# Tuning a nanobody against muconolactone delta-isomerase

The surface this nanobody covers on muconolactone delta-isomerase, from the Bacteroidota/Chlorobiota group, takes in one face of a helix, the neighboring strands and several loops. It mixes hydrophobic side chains with polar and charged ones.

Target sequence: MNCIQAILTIDIDNLPANFQEIIKEEQAKIAQWKEEGILENFFLRQSKNGAVIIFKNVSQEQVETHMTTLPLYPLRKSIEYFPLIKQF

Starting nanobody: QVQLVESGGGVVQPGRSLRLSCAASGFTSDVGVMGWYRQAPGKQRELVASILLNGGVTNYADSVKGRFTISRDNSKNTMYLQMNSLKPEDTAVYYCAKADHFWNALNMDYWGQGTQVTVSS

A model of the two together, with the target as the first chain:
Amino acid sequence: MNCIQAILTIDIDNLPANFQEIIKEEQAKIAQWKEEGILENFFLRQSKNGAVIIFKNVSQEQVETHMTTLPLYPLRKSIEYFPLIKQF
Amino acid sequence: QVQLVESGGGVVQPGRSLRLSCAASGFTSDVGVMGWYRQAPGKQRELVASILLNGGVTNYADSVKGRFTISRDNSKNTMYLQMNSLKPEDTAVYYCAKADHFWNALNMDYWGQGTQVTVSS
């Protein structure tokens, strides 16, 4: 199965005062992707400043578009994309 | 092992003040979020105040805004809640909580045992 890994890093030193509302909306978006069948896995990074999101059934161009809809997207330091071939 | 221990609760008259303390041990964390929650008998636990460990951004429930102040002593791993102008409606068990990842700010990872605050005439 072909997947796209998105590695998200957030600028946690500059989170806004309404960050709890932003997190609520972010969690809702992640849940929507699971309902739509495009979310393979979601991980919080042990660096505590981001996430790893594994997408399925979508192209990298579509993943890049989906990532722009995240409420935390404006606070990103970086997003790295890696096409993957799932073995197990 | 991560441990959060509250102190400073008690019985006070309306209009008086209390200061709660939360001592954290078993971790050295300069990231994440800490907060105070309270639970009155028969009610759901509710957020009172929170503080981001990065940058010190604070948030307050509307019912306590202007009366309560959350703060942190970075050198002591201690969080405080200054509660001024206390009302009978503030009567609850107060819990300190922490999440190591800001993502979990709505669903904290670690909780203290709670300290009782009773405001009665």

All structures and binding outcomes here are computed, and none is measured in an assay. Residues are numbered sequentially along each chain, not by an antibody scheme.

At the start, the binder's CDR2 lies along the target's I12 to Q20 stretch, while CDR3 sets F102 and W103 against the helix and strands. Each variant mutates the current lead, meaning the best nanobody so far, and is compared with it.

## Variant 1

Q: Binder W103 rests against target E26, Q27, I30, F42 and L44, and its backbone hydrogen-bonds to Q27. What does W103->R do?

A: Predicted affinity is far lower, and no reliable binding mode emerges. A flexible, charged side chain is probably a poor substitute for an aromatic ring on this partly hydrophobic patch.

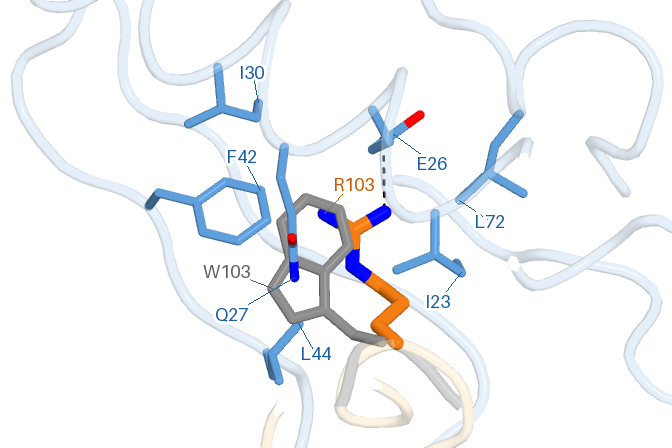
W103->R near target Q27, I30, F42 and L44, with the old side chain gray, the new one orange and target residues blue. In every panel, a dashed line is a polar contact in that particular model; a bond that most other predictions lack is treated as absent in the text.

## Variant 2

Q: In CDR2, T58 has no stable target contact, while N59 hydrogen-bonds to target Q20. How do T58->A and N59->D fare together?

A: Predicted affinity is much higher, making this the current lead. A58 only grazes target A17 and F19, but D59 contacts A17 through Q20 and hydrogen-bonds to the F19 and Q20 backbone. Binder L47 also reaches Q20. Aspartate plausibly caps the exposed amides at the start of the helix, although neither mutation is tested alone.

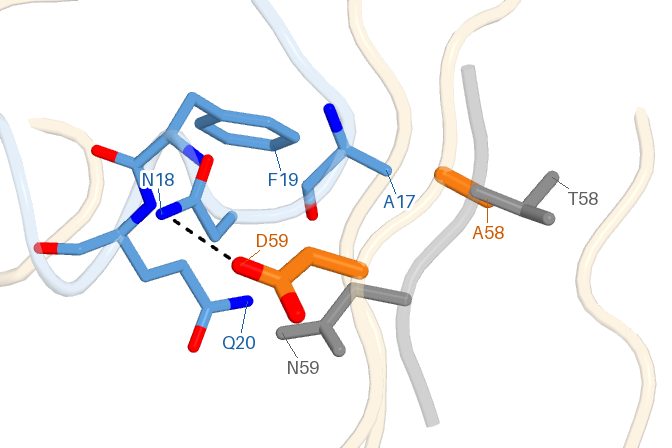
N59->D and T58->A beside target A17, N18, F19 and Q20.

## Variant 3

Q: Binder D59 hydrogen-bonds to the backbone of target F19 and Q20. What follows from D59->M?

A: The result is far lower predicted affinity. M59 touches only Q20, and binder L47 and V57 lose contacts, though A105 gains one. Methionine cannot reproduce the backbone bonds, which likely explains the drop.

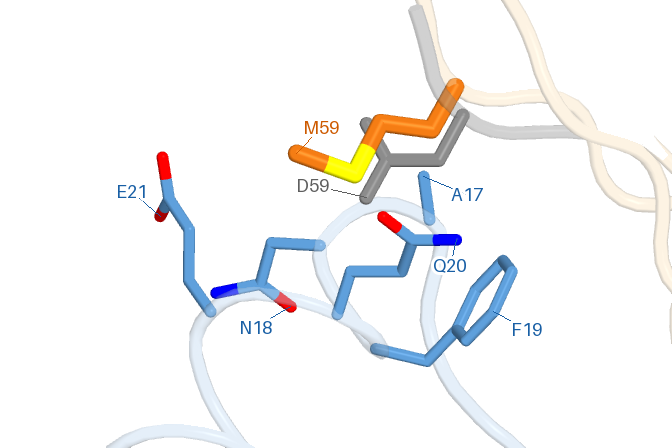
D59->M with target residues A17 through E21.

## Variant 4

Q: S29 in CDR1 brushes target K48, and L52 in CDR2 lies against L15 and F19. What happens with S29->W and L52->Y?

A: Predicted affinity ends up much lower. W29 finds no lasting partner. Y52 adds target I12, but binder D59 loses A17, N18 and its bond to the F19 backbone. The larger ring may displace CDR2, though W29 could also contribute.

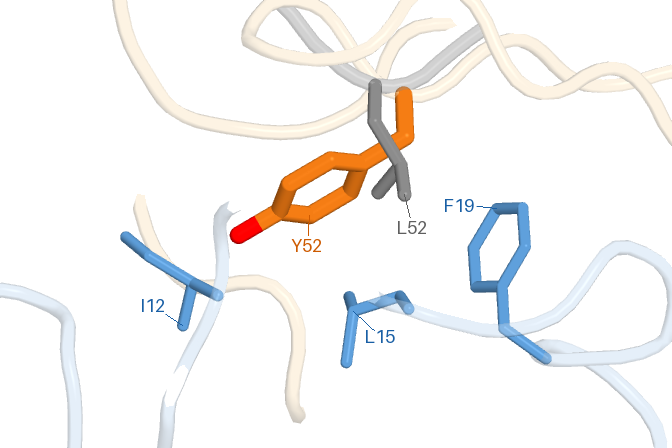
L52->Y among target I12, L15 and F19.

## Variant 5

Q: Binder D59 engages the start of the target helix, while N104 in CDR3 skims target L44. What do D59->N and N104->G bring?

A: They give far lower predicted affinity, with no dependable pose. Removing the charge may weaken the helix cap, and glycine may loosen CDR3, but the two effects cannot be separated.

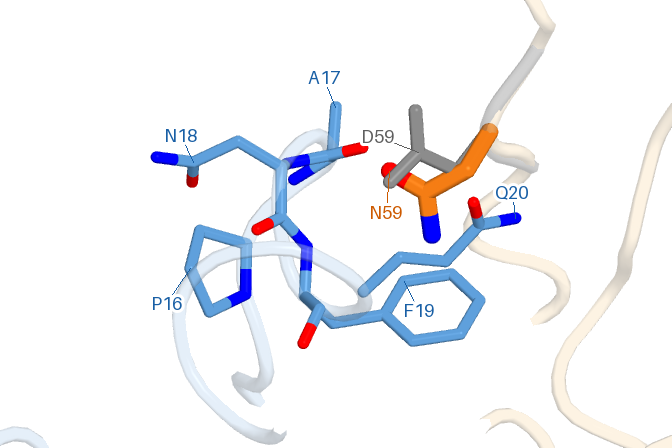
D59->N, overlaid on the earlier design's pose, near target P16 through Q20.

## Variant 6

Q: V57 in CDR2 sits against target A17 and F19. How does V57->Y compare?

A: Its predicted affinity is much lower, and the binder's placement becomes uncertain. Tyrosine may be too bulky for the space beside the target loop.

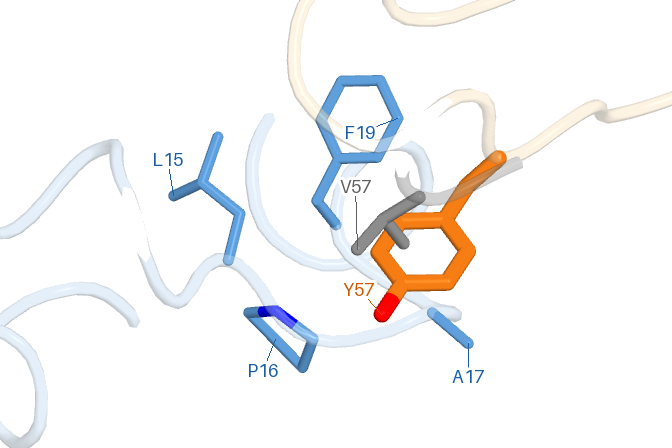
V57->Y next to target L15, P16, A17 and F19.

## Variant 7

Q: Binder S29 makes only glancing contact with target K48. What is the effect of S29->T?

A: Predicted affinity is about the same, so the current lead stays. T29 has no consistent target contact, suggesting that an extra methyl group matters little at this edge of the interface.

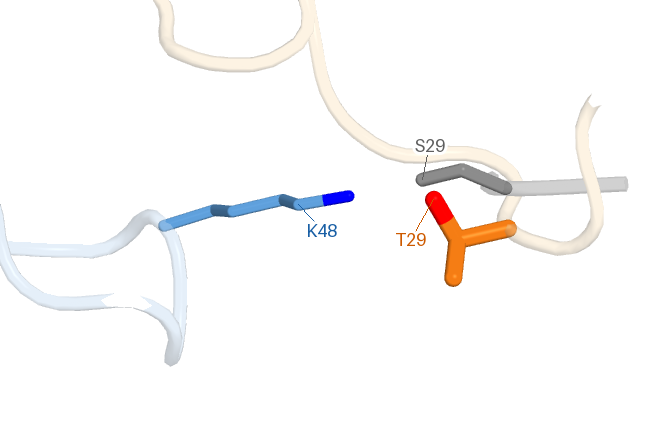
S29->T with target K48.

## Variant 8

Q: Binder N54 hydrogen-bonds to target D13 and the I12 backbone. Binder H101 touches target L44 and K48 and bonds to the G50 backbone. What comes of N54->V with H101->P?

A: Far lower predicted affinity follows, without a settled pose. Neither new side chain can form hydrogen bonds, and proline also constrains the loop, so either mutation could be responsible.

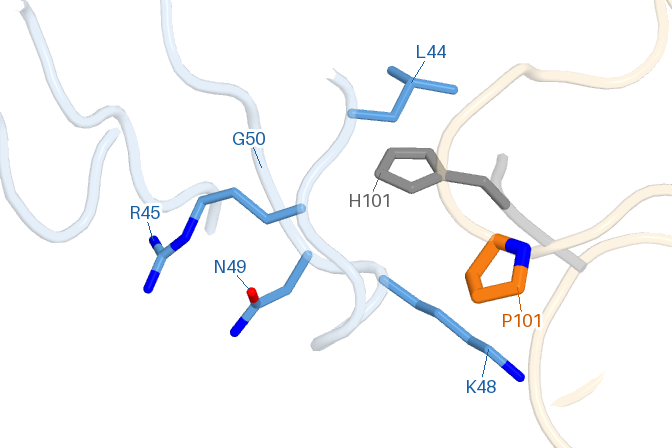
H101->P, overlaid on the earlier design's pose, near target L44, K48 and G50.

## Variant 9

Q: D100 in CDR3 just reaches target K48. How does the design respond to D100->A?

A: Predicted affinity is much lower, and the complex cannot be modelled reliably. So faint a contact does not explain this. The aspartate may support the shape of CDR3 or complement the lysine's charge.

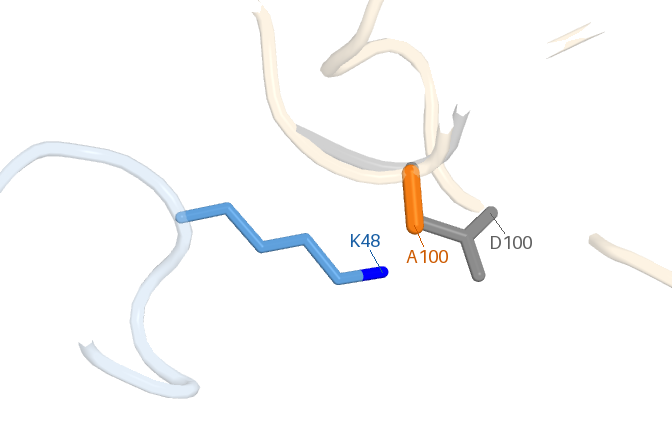
D100->A near target K48.

## Variant 10

Q: Binder H101 lies against target L44 and K48 and hydrogen-bonds to the G50 backbone. What does H101->A change?

A: It leaves predicted affinity far lower, with no clear binding mode. This single mutation points to the side chain itself: alanine probably lacks both the reach and the polar group needed here.

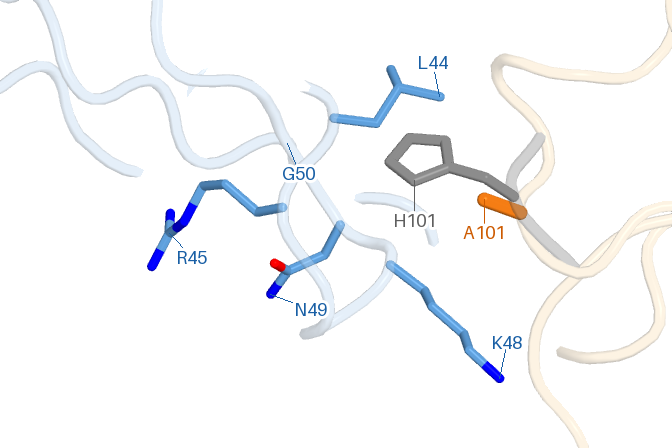
H101->A, overlaid on the earlier design's pose, beside target L44, K48 and G50.

## Variant 11

Q: Binder D59 bonds to the target's F19 and Q20 backbone, and W103 covers the patch around target I30 and F42. Where do D59->N and W103->Y leave the design?

A: Predicted affinity is lower. N59 touches F19 and bonds to the A17 backbone instead, while binder V57 loses F19. Y103 keeps tryptophan's contacts except I30. The lost helix cap is a plausible cause, but tyrosine's share is unknown.

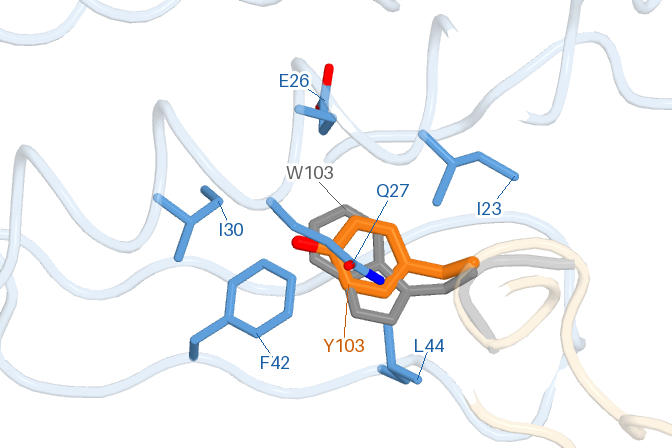
W103->Y among target E26, Q27, I30, F42 and L44.

## Variant 12

Q: Binder A58 grazes target A17 and F19, and L106 in CDR3 leans on helix residues I23 and K24. What about A58->T with L106->V?

A: This pair has much lower predicted affinity. T58 remains marginal, V106 only skims target Q20, I23 and Q27, and binder D59 loses its F19 backbone bond. Valine may be too short to meet the helix well, and threonine may disturb the neighboring aspartate.

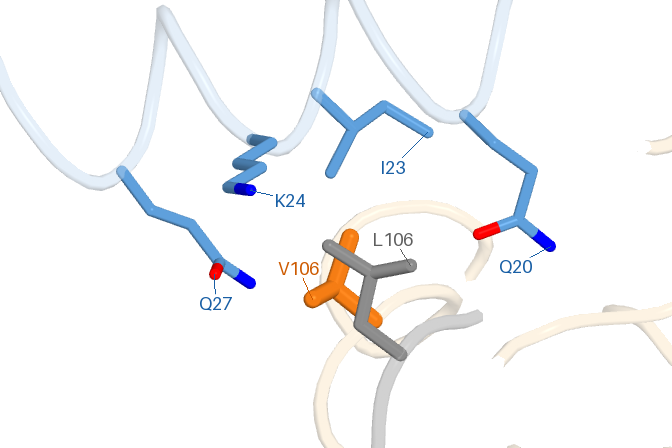
L106->V facing target Q20, I23, K24 and Q27.

## Variant 13

Q: Binder W103 contacts target E26, Q27, I30, F42 and L44, while N104 brushes L44. What results from W103->Y and N104->R?

A: Predicted affinity is higher, and both mutations enter the current lead. Y103 gives up I30 but keeps the other contacts and its backbone bond to Q27. R104 settles against L44, perhaps using its long aliphatic stem to cover the leucine. Neither mutation can be credited separately.

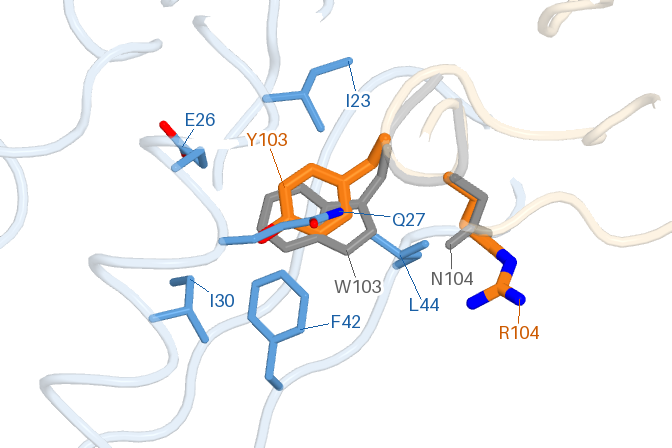
W103->Y and N104->R near target E26, Q27, F42 and L44.

## Variant 14

Q: Binder D59 spans target A17 through Q20, hydrogen-bonding to F19 and Q20. How does D59->L turn out?

A: The mutation lowers predicted affinity. L59 contacts only Q20. Binder L47 and V57 lose contacts, while V31 and A105 gain them. As with methionine, hydrophobic bulk seems unable to replace bonds to the helix backbone.

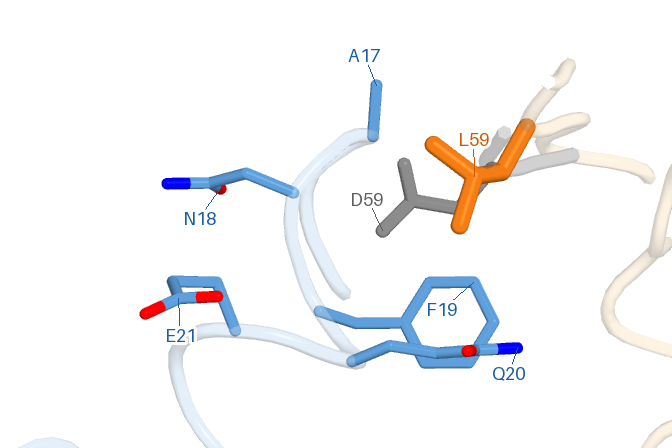
D59->L alongside target A17 through E21.

## Variant 15

Q: G55 in CDR2 has no persistent contact with the target. What does G55->T do?

A: Predicted affinity comes out higher, and T55 is carried forward in the current lead. Threonine rests against target D13, probably extending the interface along the loop that binder N54 already holds.

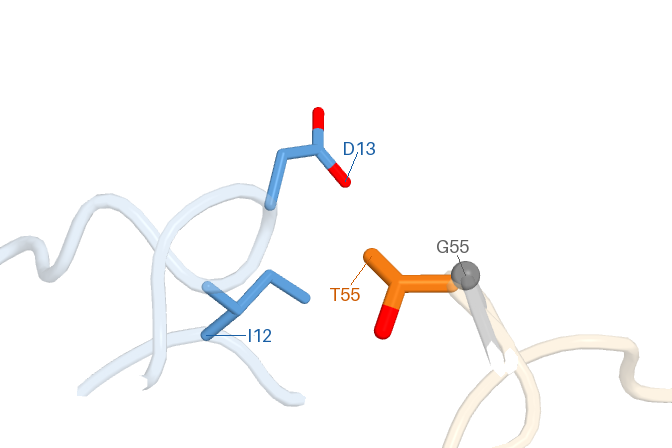
G55->T beside target I12 and D13.

## Variant 16

Q: Binder A58 lightly touches target A17 and F19, and H101 meets target L44, K48 and the G50 backbone. How do A58->L and H101->T fare?

A: Together they make predicted affinity far lower and leave the pose unresolved. Threonine, like alanine, may be too short at position 101 to reach the target backbone. Crowding by L58 is also possible.

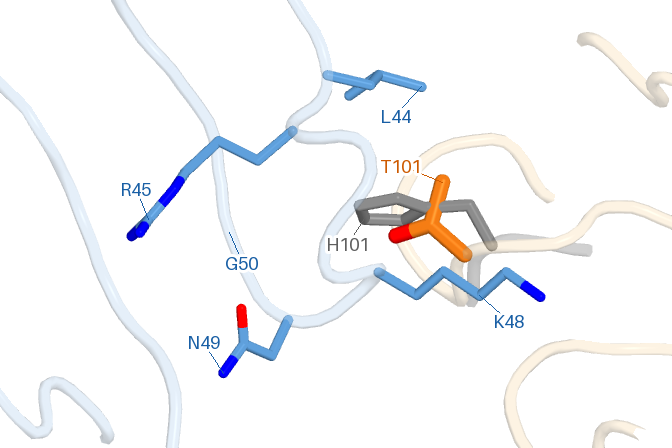
H101->T near target L44, R45, K48 and G50.

## Variant 17

Q: Binder H101 hydrogen-bonds to the target's G50 backbone and contacts L44 and K48. What happens with H101->Q?

A: Predicted affinity is essentially unchanged, and the current lead keeps histidine. Q101 retains L44 and K48 and bonds to the target's R45 backbone instead. Binder Y103 gains target L72, while F102 loses target I10. Glutamine apparently has enough length and polarity to do a similar job.

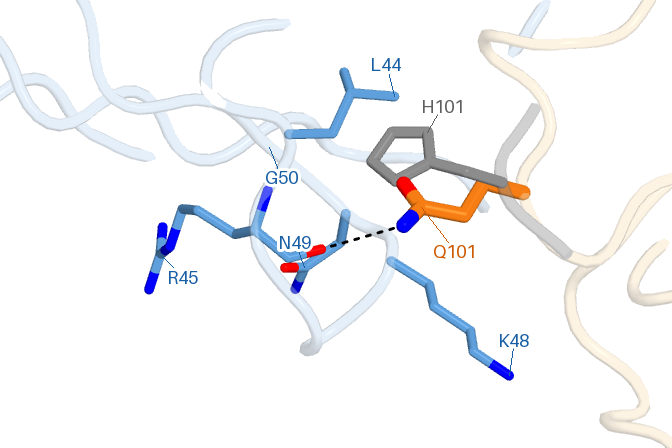
H101->Q among target L44, R45, K48 and G50.

## Variant 18

Q: Binder S50 touches target F19 and hydrogen-bonds to Q20, while V57 meets target A17 and F19. What do S50->F and V57->M produce?

A: Predicted affinity is much lower. F50 contacts F19 and Q20 without the hydrogen bond, M57 adds target P16, and binder F102 and A105 gain contacts. However, binder D59 loses N18 and F19, including the F19 backbone bond. The added bulk may pry the aspartate away from the helix.

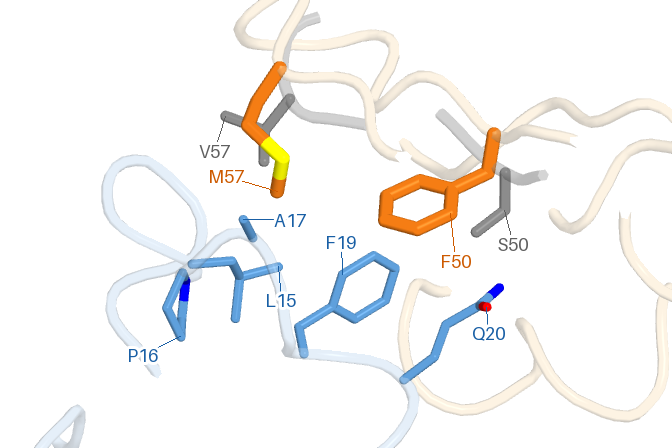
V57->M and S50->F near target P16, A17, F19 and Q20.

## The final design

Variant 15 is the best overall, carrying G55->T, T58->A, N59->D, W103->Y and N104->R. Its predicted affinity is far higher than the starting nanobody's, and its interface is modelled with confidence.

Final sequence: QVQLVESGGGVVQPGRSLRLSCAASGFTSDVGVMGWYRQAPGKQRELVASILLNTGVADYADSVKGRFTISRDNSKNTMYLQMNSLKPEDTAVYYCAKADHFYRALNMDYWGQGTQVTVSS

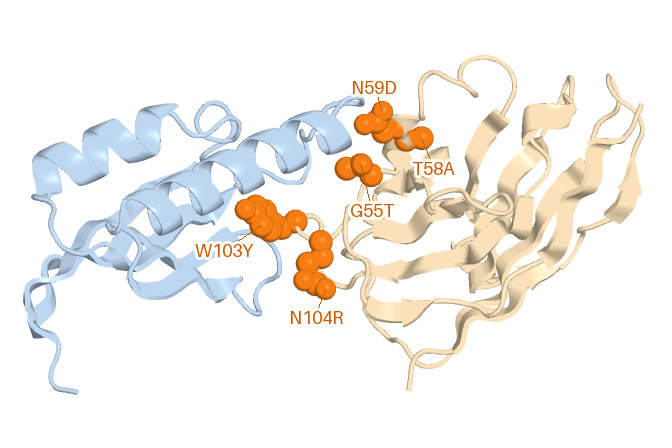
The whole final complex, with the target pale blue, the binder pale orange and side chains that differ from the start as orange spheres.

## What this target wants from a binder

In CDR2, the predictions favor aspartate at binder position 59, where it can accept hydrogen bonds from the backbone of target F19 and Q20. They also favor modestly sized neighbors in the binder: S50, L52, V57 and A58. Polar N54 and T55 cover the target loop at I12 and D13.

In CDR3, the favored designs place aromatic rings at 102 and 103 against the target's hydrophobic residues, with L106 on the helix. Y103 paired with R104 is preferred to the original pair. Position 101 appears to need a polar side chain long enough to reach the target backbone, such as histidine or glutamine, and D100 is worth keeping despite its slight contact.

The predictions argue against hydrophobic replacements at 59, arginine at 103, short side chains at 101 and extra bulk around target F19. Added contacts do not appear to compensate for losing the hydrogen bonds at the start of the helix.